# Fitting a helical minibinder to a bacterial nucleotidyltransferase

The surface covered by this binder is one face of a helix, where tryptophan, phenylalanine and isoleucine stand among small serines, flanked by strands and loops. It belongs to a nucleotidyltransferase family protein from Paenibacillus alginolyticus, and the 94-residue minibinder meets it with two helices.

Target sequence: MIMPKLIEAKSVKCSTIRSLNQSEISAIHDLYPLIVREFGPIEIILFGSKARGDHTEYSDVDLLIFTSAKDNWTNLSKLSSITFDVNIKYGTGLSCKIANVSQWEDPDYFTLPFPKNVREAAINIVL

Starting binder: DEEDEELKELFKKFKPWLKKQMKKALEKLLKREEELDDEEYLELVQRTLRRIFREFLGGEGEGSEVYGELFAEFEEDLDDFAEEYYEVAEEKNQ

This is the structural model for those sequences.
């Protein structure tokens, strides 16, 4: 799986990301193989306040999951079940969204506010 | 209208999923030997479910009367869950 060329995210080892606490780091390490098992190869992008560095102690961990899986109810509910289980196990607030490369390369989409905001501070998480 | 009907259809799909997660949480309560006490664990479960409700049904629709009605029904489900949760927790400690 290749990230869209329109996201110029630096790759950072998960354990070194300053905005993540140990529980969040552990949660992401458990999350990754569960999502890969369900959806195949992925890339994980950290965005939102923890990527920007303006977070609070109550901020969610906003994750964008690049995958070939369709963004439909079936796959969203599977992803939410995985994140629910991981969040309960570690006491964390991971918030995951499905992203497709073709959508993020579409000019009619990538100019919208959400993709623009992601691109401004995105971090590609390496495990 | 169409936006209201879309919210209602999303909630119809959300509700069976919600019941599944609540059942899993009760099963884990019976087997749990972790550091969080029973009240802290319930709060974590409810907080996590509220987050997901907002992710699926919230956003621009949060101002609508239908959203408010669905949120109230969801909160009633959480209250019913809490009652069942404490009943199970009391039996676990016997």
């Amino acid at each position: 799986m290749i990230m869209p060329k329109l996201i110029e995210a630096k790759s950072v080892k998960c354990s070194t990301i300053r905005s993540l606490n140990q529980s969040e780091i552990s949660a992401i390490h458990d999350l990754y193989p569960l999502i890969v098992r369900e959806f195949g190869p992925i890339e994980i992008i950290l965005f939102g306040s923890k990527a920007r560095g303006d977070h609070t102690e109550y901020s969610d961990v906003d994750l964008l999951i690049f995958t070939s899986a369709k963004d439909n109810w079936t796959n969203l509910s599977k992803l939410s079940s995985i994140t629910f289980d991981v969040n309960i196990k570690y006491g964390t607030g991971l918030s995951c969204k499905i992203a497709n490369v073709s959508q993020w390369e579409d000019p009619d989409y990538f100019t919208l506010p959400f993709p623009k905001n992601v691109r401004e501070a995105a971090i590609n998480i390496v495990l | 209208d169409e936006e209201d009907e879309e919210l209602k259809e999303l909630f119809k799909k959300f509700k069976p999923w919600l019941k599944k997660q609540m059942k899993k949480a009760l099963e884990k309560l019976l087997k749990r030997e972790e550091e969080l006490d029973d009240e802290e664990y319930l709060e974590l479960v409810q907080r996590t479910l509220r987050r997901i409700f907002r992710e699926f049904l919230g956003g621009e629709g949060e101002g609508s009367e239908v959203y408010g009605e669905l949120f109230a029904e969801f909160e009633e489900d959480l209250d019913d869950f809490a009652e069942e949760y404490y009943e199970v927790a009391e039996e676990k400690n016997q």

All structures and binding effects here come from computer prediction, with none measured at the bench. Each design modifies the working design, the best so far, and is compared with it. Residues belong to the binder unless labelled as the target's.

## 1. K13R, Y41L, V45I and E55Y

K13 touches target W73, Y41 and V45 meet target I88, and E55 hydrogen-bonds to target S95. What happens when all four change?

Result: The design ranks worse. L41 loses target I88, as do L44 and T48, while Y55 trades its hydrogen bond for packing against target L76 and K97. Thinner coverage of the isoleucine may be responsible.

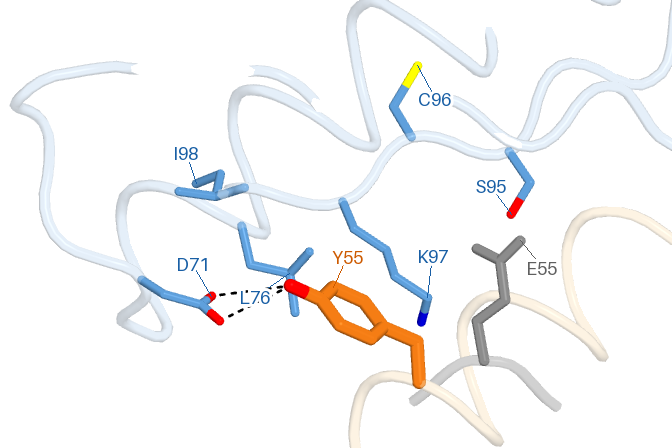
E55Y near target L76, S95 and K97, with the old side chain gray, the new one orange and target residues blue. Only one of the repeated predictions is pictured each time, with dashes for its possible hydrogen bonds; the text goes by what most predictions agree on, which may be fewer bonds.

## 2. F56M

F56, on the second helix, rests against target W73 and S80. How does methionine compare?

Result: It is predicted to bind far better, and F56M enters the working design. M56 touches target W73 and L76, suggesting that a flexible chain fits here more easily than a phenyl ring.

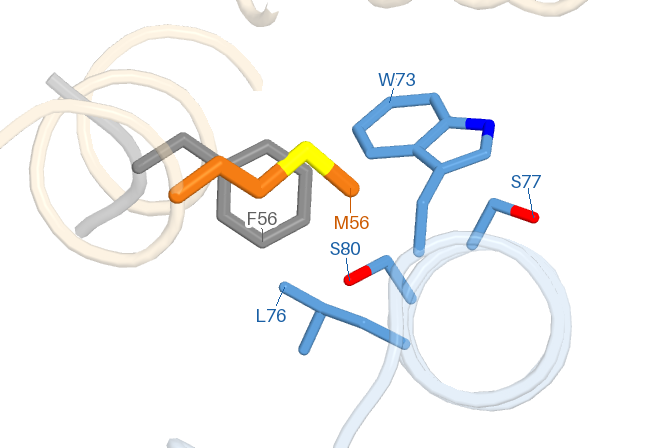
F56M beside target W73, L76 and S80.

## 3. L44I, V45I, L49M and E55N

L44, V45 and L49 cover the patch around target F84 and I88, and E55 contacts target S95. What does reshaping them do?

Result: The set is predicted to weaken binding. N55 hydrogen-bonds to target K97 and the C96 backbone, but positions 44 and 48 lose target I88. No single substitution can be blamed.

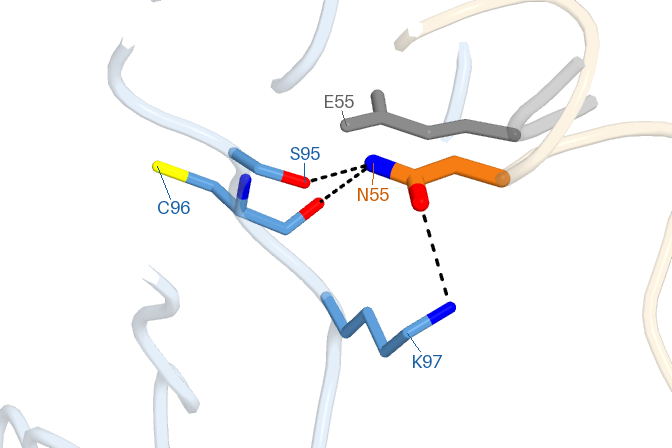
E55N beside target S95, C96 and K97.

## 4. K13R, K28E, Y41R and L49Y

K13, Y41 and L49 touch target W73, I88 and F84 respectively, while K28 has no lasting partner. How does this combination fare?

Result: It ranks far worse, and the binder cannot be placed reliably. Added charge and polarity around a hydrophobic patch are plausible causes.

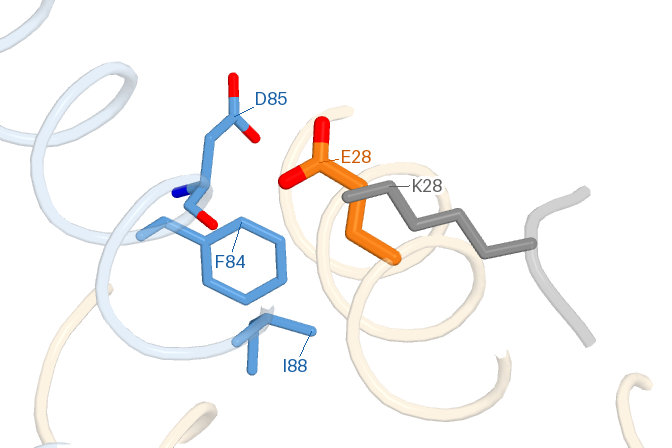
K28E, overlaid on the earlier pose, near target F84, D85 and I88.

## 5. L10V, K24M, L44A and E55D

L10 touches target W73, K24 pairs with target D85, L44 meets target I88 and G91, and E55 bonds to target S95. What follows from replacing them?

Result: The design is expected to be a much weaker binder. V10 and M24 lose their partners, and A44 only grazes target I88. New salt bridges, including D55 to target K97 and K28 to target D85, apparently cannot compensate.

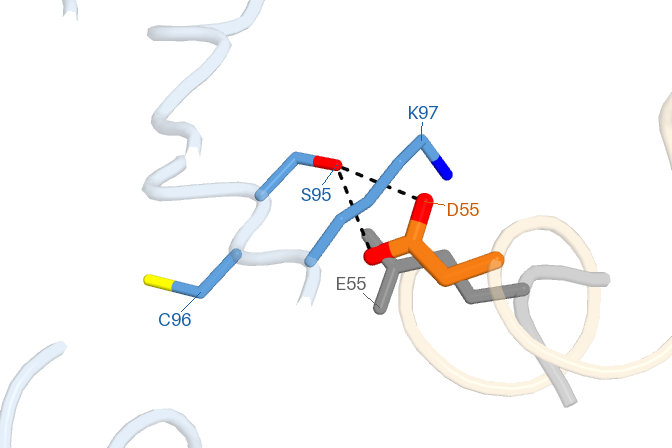
E55D beside target S95, C96 and K97.

## 6. R51P

R51 forms a salt bridge with target D60 and lies against target G93. What does proline do here?

Result: It is predicted to impair binding severely, leaving no dependable model of the complex. Proline lacks the backbone hydrogen that helices rely on, so it probably distorts the second helix.

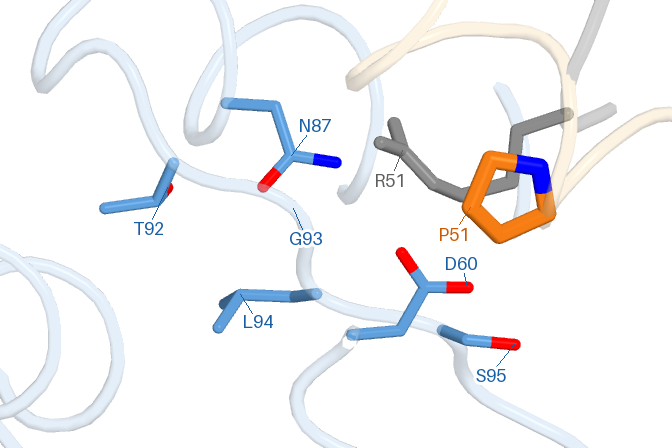
R51P near target D60, G93 and S95.

## 7. L49Y

L49 sits against target F84. How does the tyrosine from design 4 behave alone?

Result: The design ranks far worse, with its placement uncertain. A larger ring with a polar tip may not fit the leucine's space.

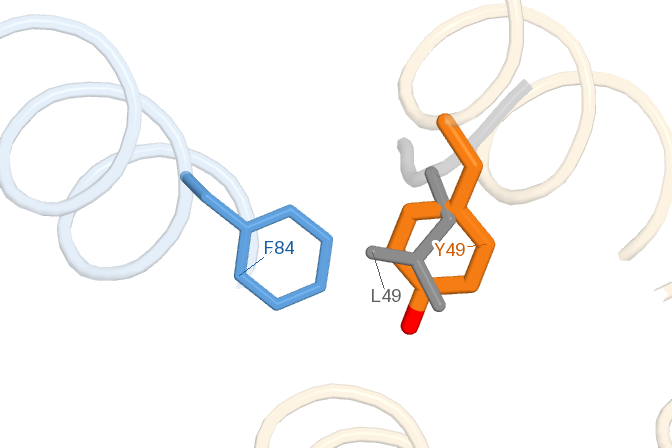
L49Y beside target F84.

## 8. K28E

K28, on the first helix, makes no consistent target contact. Does reversing its charge matter?

Result: The reversal is predicted to weaken binding greatly, and no reliable arrangement emerges. K28 reaches target D85 in designs 1 and 5, so glutamate here probably repels that aspartate.

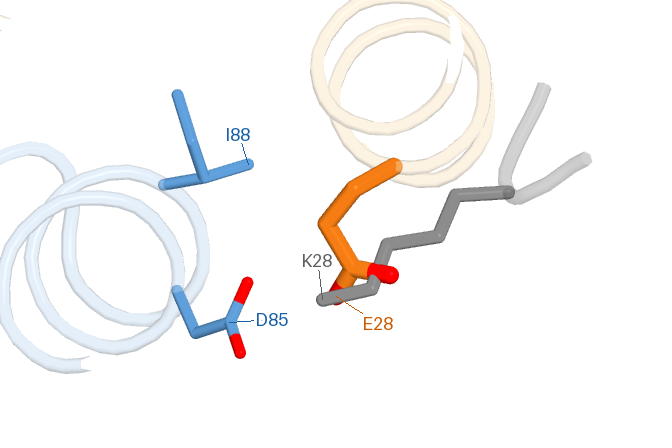
K28E, overlaid on the earlier pose, near target D85 and I88.

## 9. R51K

R51 contacts target D60 and G93. How does lysine, also positive, compare?

Result: It is predicted to bind worse. K51 keeps the salt bridge and touches target S95 instead of G93, while T48 loses target I88. Charge alone does not seem to define a good fit here.

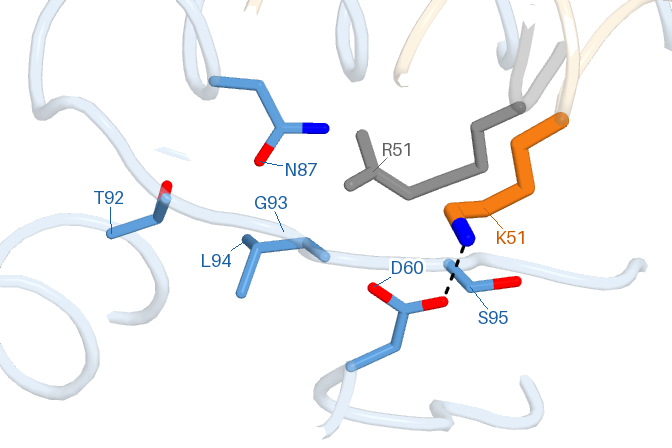
R51K near target D60, G93 and S95.

## 10. W17N

W17 lies across target S77 and S80, hydrogen-bonding to target S81 and the S77 backbone. What happens with a small polar side chain?

Result: The design is expected to be a far weaker binder, and its position on the target is unresolved. Asparagine can form hydrogen bonds but probably cannot replace the ring's broad surface.

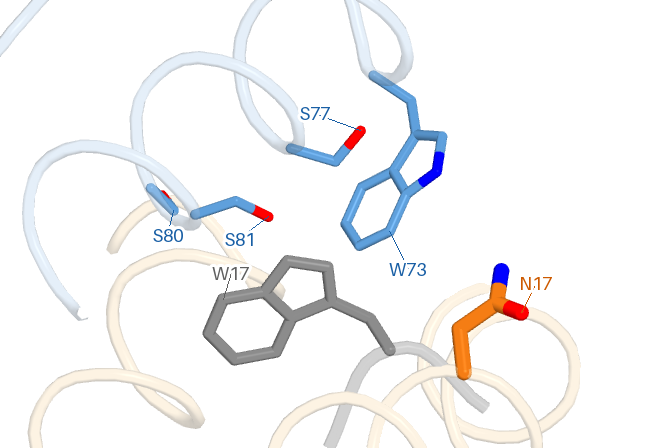
W17N, overlaid on the earlier pose, near target S77, S80 and S81.

## 11. E55V

E55 hydrogen-bonds to S95 on a target strand. What does a short nonpolar valine do?

Result: It is predicted to improve binding, and E55V is carried forward. V55 only brushes the target, but T48, R51 and I52 gain contacts with target N87, S95 and S80 respectively, although T48 loses target I88. The helix may settle more closely.

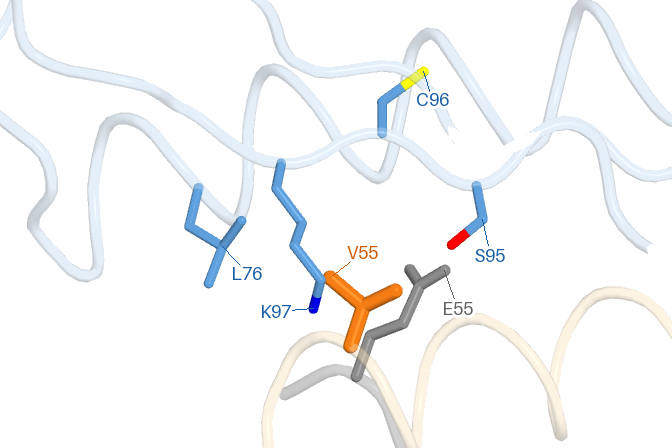
E55V near target L76, S95, C96 and K97.

## 12. M56F

M56 now touches target W73, L76, S77 and S80. How does the original phenylalanine fare alongside V55?

Result: It ranks worse, so methionine stays. F56 reaches the same residues, but R51 loses target S95, hinting that the rigid ring disturbs the fit nearby.

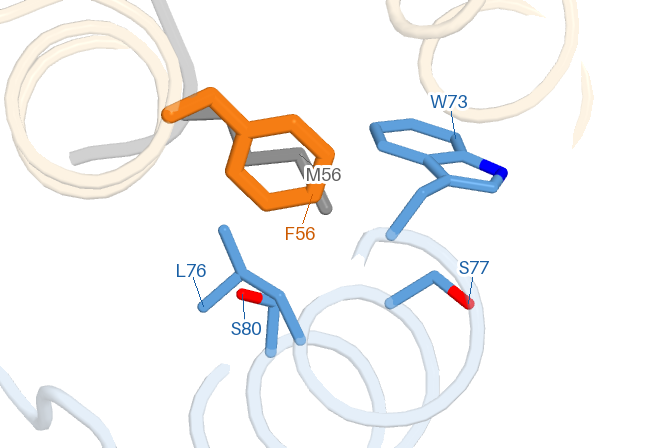
M56F among target W73, L76, S77 and S80.

## 13. W17F, Y41F, T48N and I52L

W17 covers the target's serines, Y41 meets target I88, T48 touches target F84 and N87, and I52 touches target S80 and F84. What do these substitutions do together?

Result: They are predicted to strengthen binding, and all four join the working design. F17 covers the serines without hydrogen bonds, F41 and L52 keep their partners, and N48 hydrogen-bonds to target N87 and reaches target I88. F14 gains target W73, and K24 bonds to target S81. The credit belongs to the group.

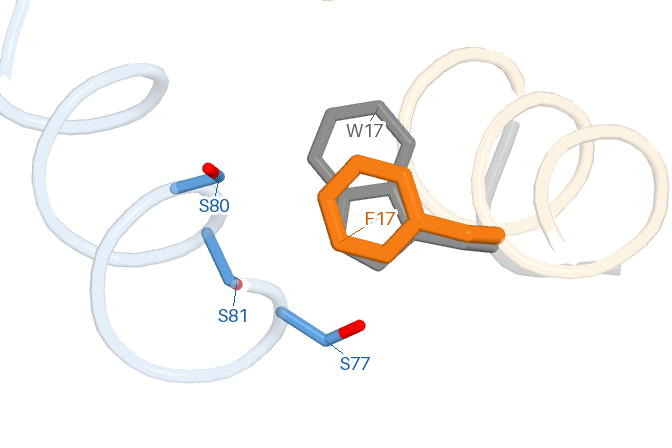
W17F beside target S77, S80 and S81.

## 14. R51L

R51 lies along target D60, G93 and S95, pairing with the aspartate. What happens without its charge?

Result: The design ranks about the same, and arginine stays. L51 keeps the packing, R47 takes over the salt bridge, and N48 bonds to the backbone of target T92, which may offset the loss.

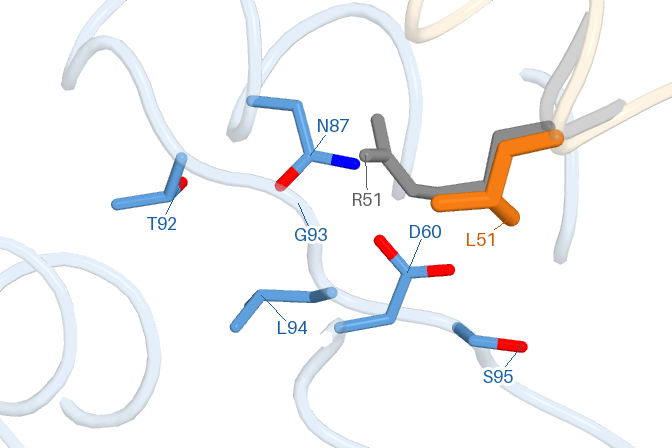
R51L near target D60, G93 and S95.

## 15. Q46K

Q46, on the second helix, has no regular target partner. Does a positive charge change anything?

Result: Predicted binding is essentially unchanged, probably because lysine also stays clear of the target. The substitution is not kept.

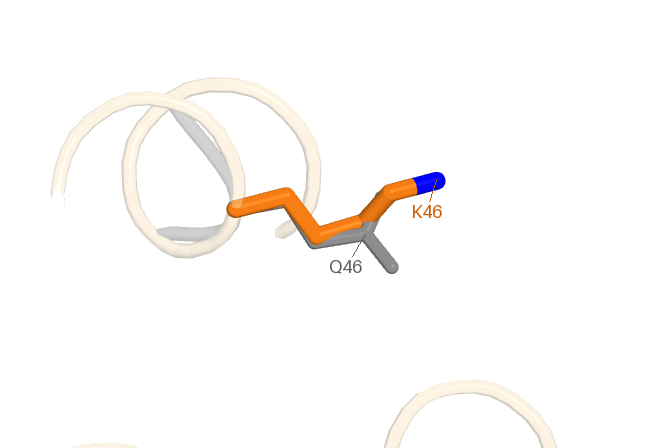
Q46K, with no target residue close enough to draw.

## 16. F17V, L44K, L49A and M56Q

F17, L44, L49 and M56 line the target helix from its W73 to its I88. What do smaller or more polar residues do?

Result: The design is predicted to bind far worse. The binder shifts, A49 and Q21 lose target F84, and L10, F14 and Q56 lose target W73. Stripping so much hydrophobic surface likely unseats it.

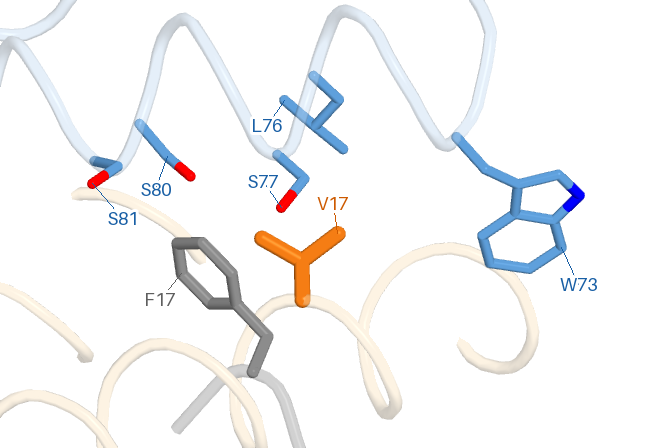
F17V near target L76, S77, S80 and S81.

## 17. M56H

M56 nestles among target W73, L76, S77 and S80. How does histidine fit?

Result: It ranks about level, and methionine remains. H56 keeps those contacts and hydrogen-bonds to target S80. That bond and a smaller ring may explain why it is tolerated better than phenylalanine.

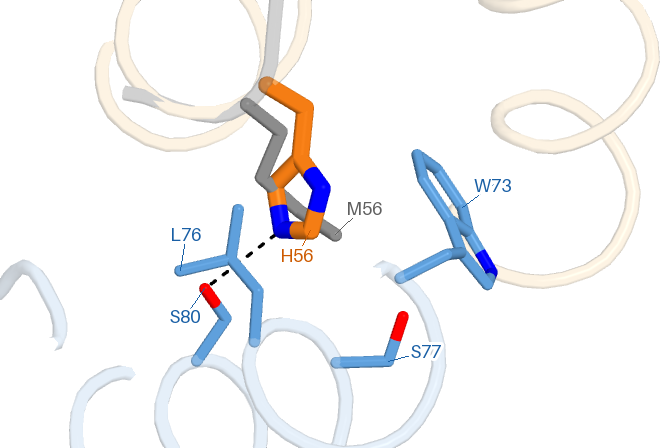
M56H among target W73, L76, S77 and S80.

## 18. D1N

D1, in the loop that starts the binder, has no stable target contact. Does neutralizing it matter?

Result: Binding is expected to stay much the same, consistent with N1 also finding no partner. D1 is retained.

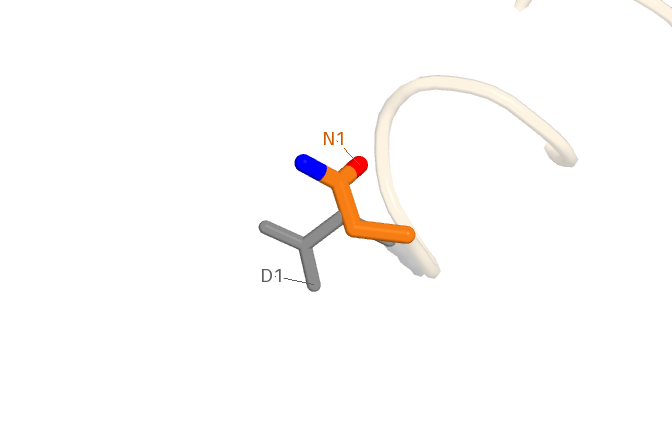
D1N, with no target residue close enough to draw.

## 19. K24R

K24 hydrogen-bonds to target S81 and forms a salt bridge with target D85. How does arginine compare?

Result: The ranking hardly moves, and lysine stays. R24 makes the same interactions, suggesting that either positive side chain serves.

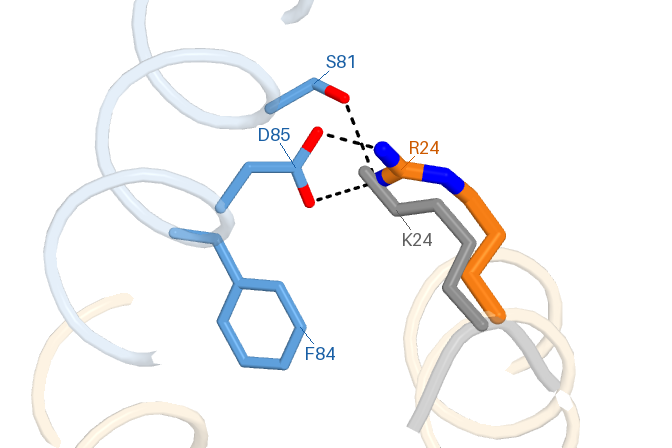
K24R near target S81, F84 and D85.

## The final design

Design 13 is the best overall and is predicted to bind far better than the start. It carries W17F, Y41F, T48N, I52L, E55V and F56M.

Final binder: DEEDEELKELFKKFKPFLKKQMKKALEKLLKREEELDDEEFLELVQRNLRRLFRVMLGGEGEGSEVYGELFAEFEEDLDDFAEEYYEVAEEKNQ

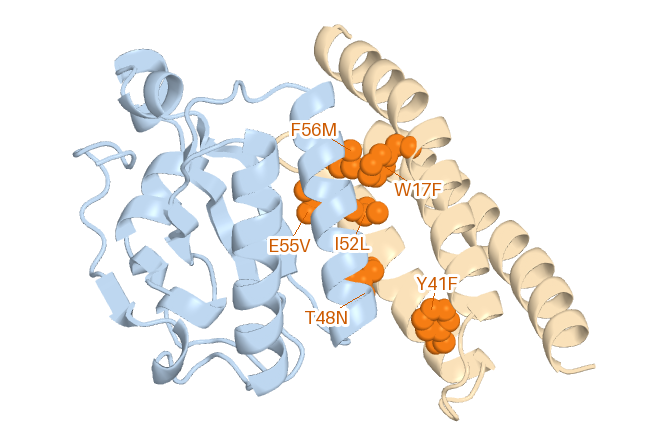
The final complex, with the target pale blue, the binder pale orange and side chains that differ from the start as orange spheres.

## What this target wants

The predictions favor broad hydrophobic coverage of the target helix. That means an aromatic ring at binder position 17 over the serines, methionine or histidine at 56 beside target W73, leucines at 49 and 52 against target F84, and nonpolar residues at 41, 44 and 45 around target I88. Evidence for 41, 44, 45 and 52 comes only from combined substitutions, as does that for asparagine at 48 facing target N87.

At the edges, they favor valine over glutamate at 55, a positive residue at 24 for target D85, and arginine or leucine at 51 beside target D60. They argue against glutamate at 28, tyrosine at 49, proline or lysine at 51, phenylalanine at 56 and a small side chain at 17.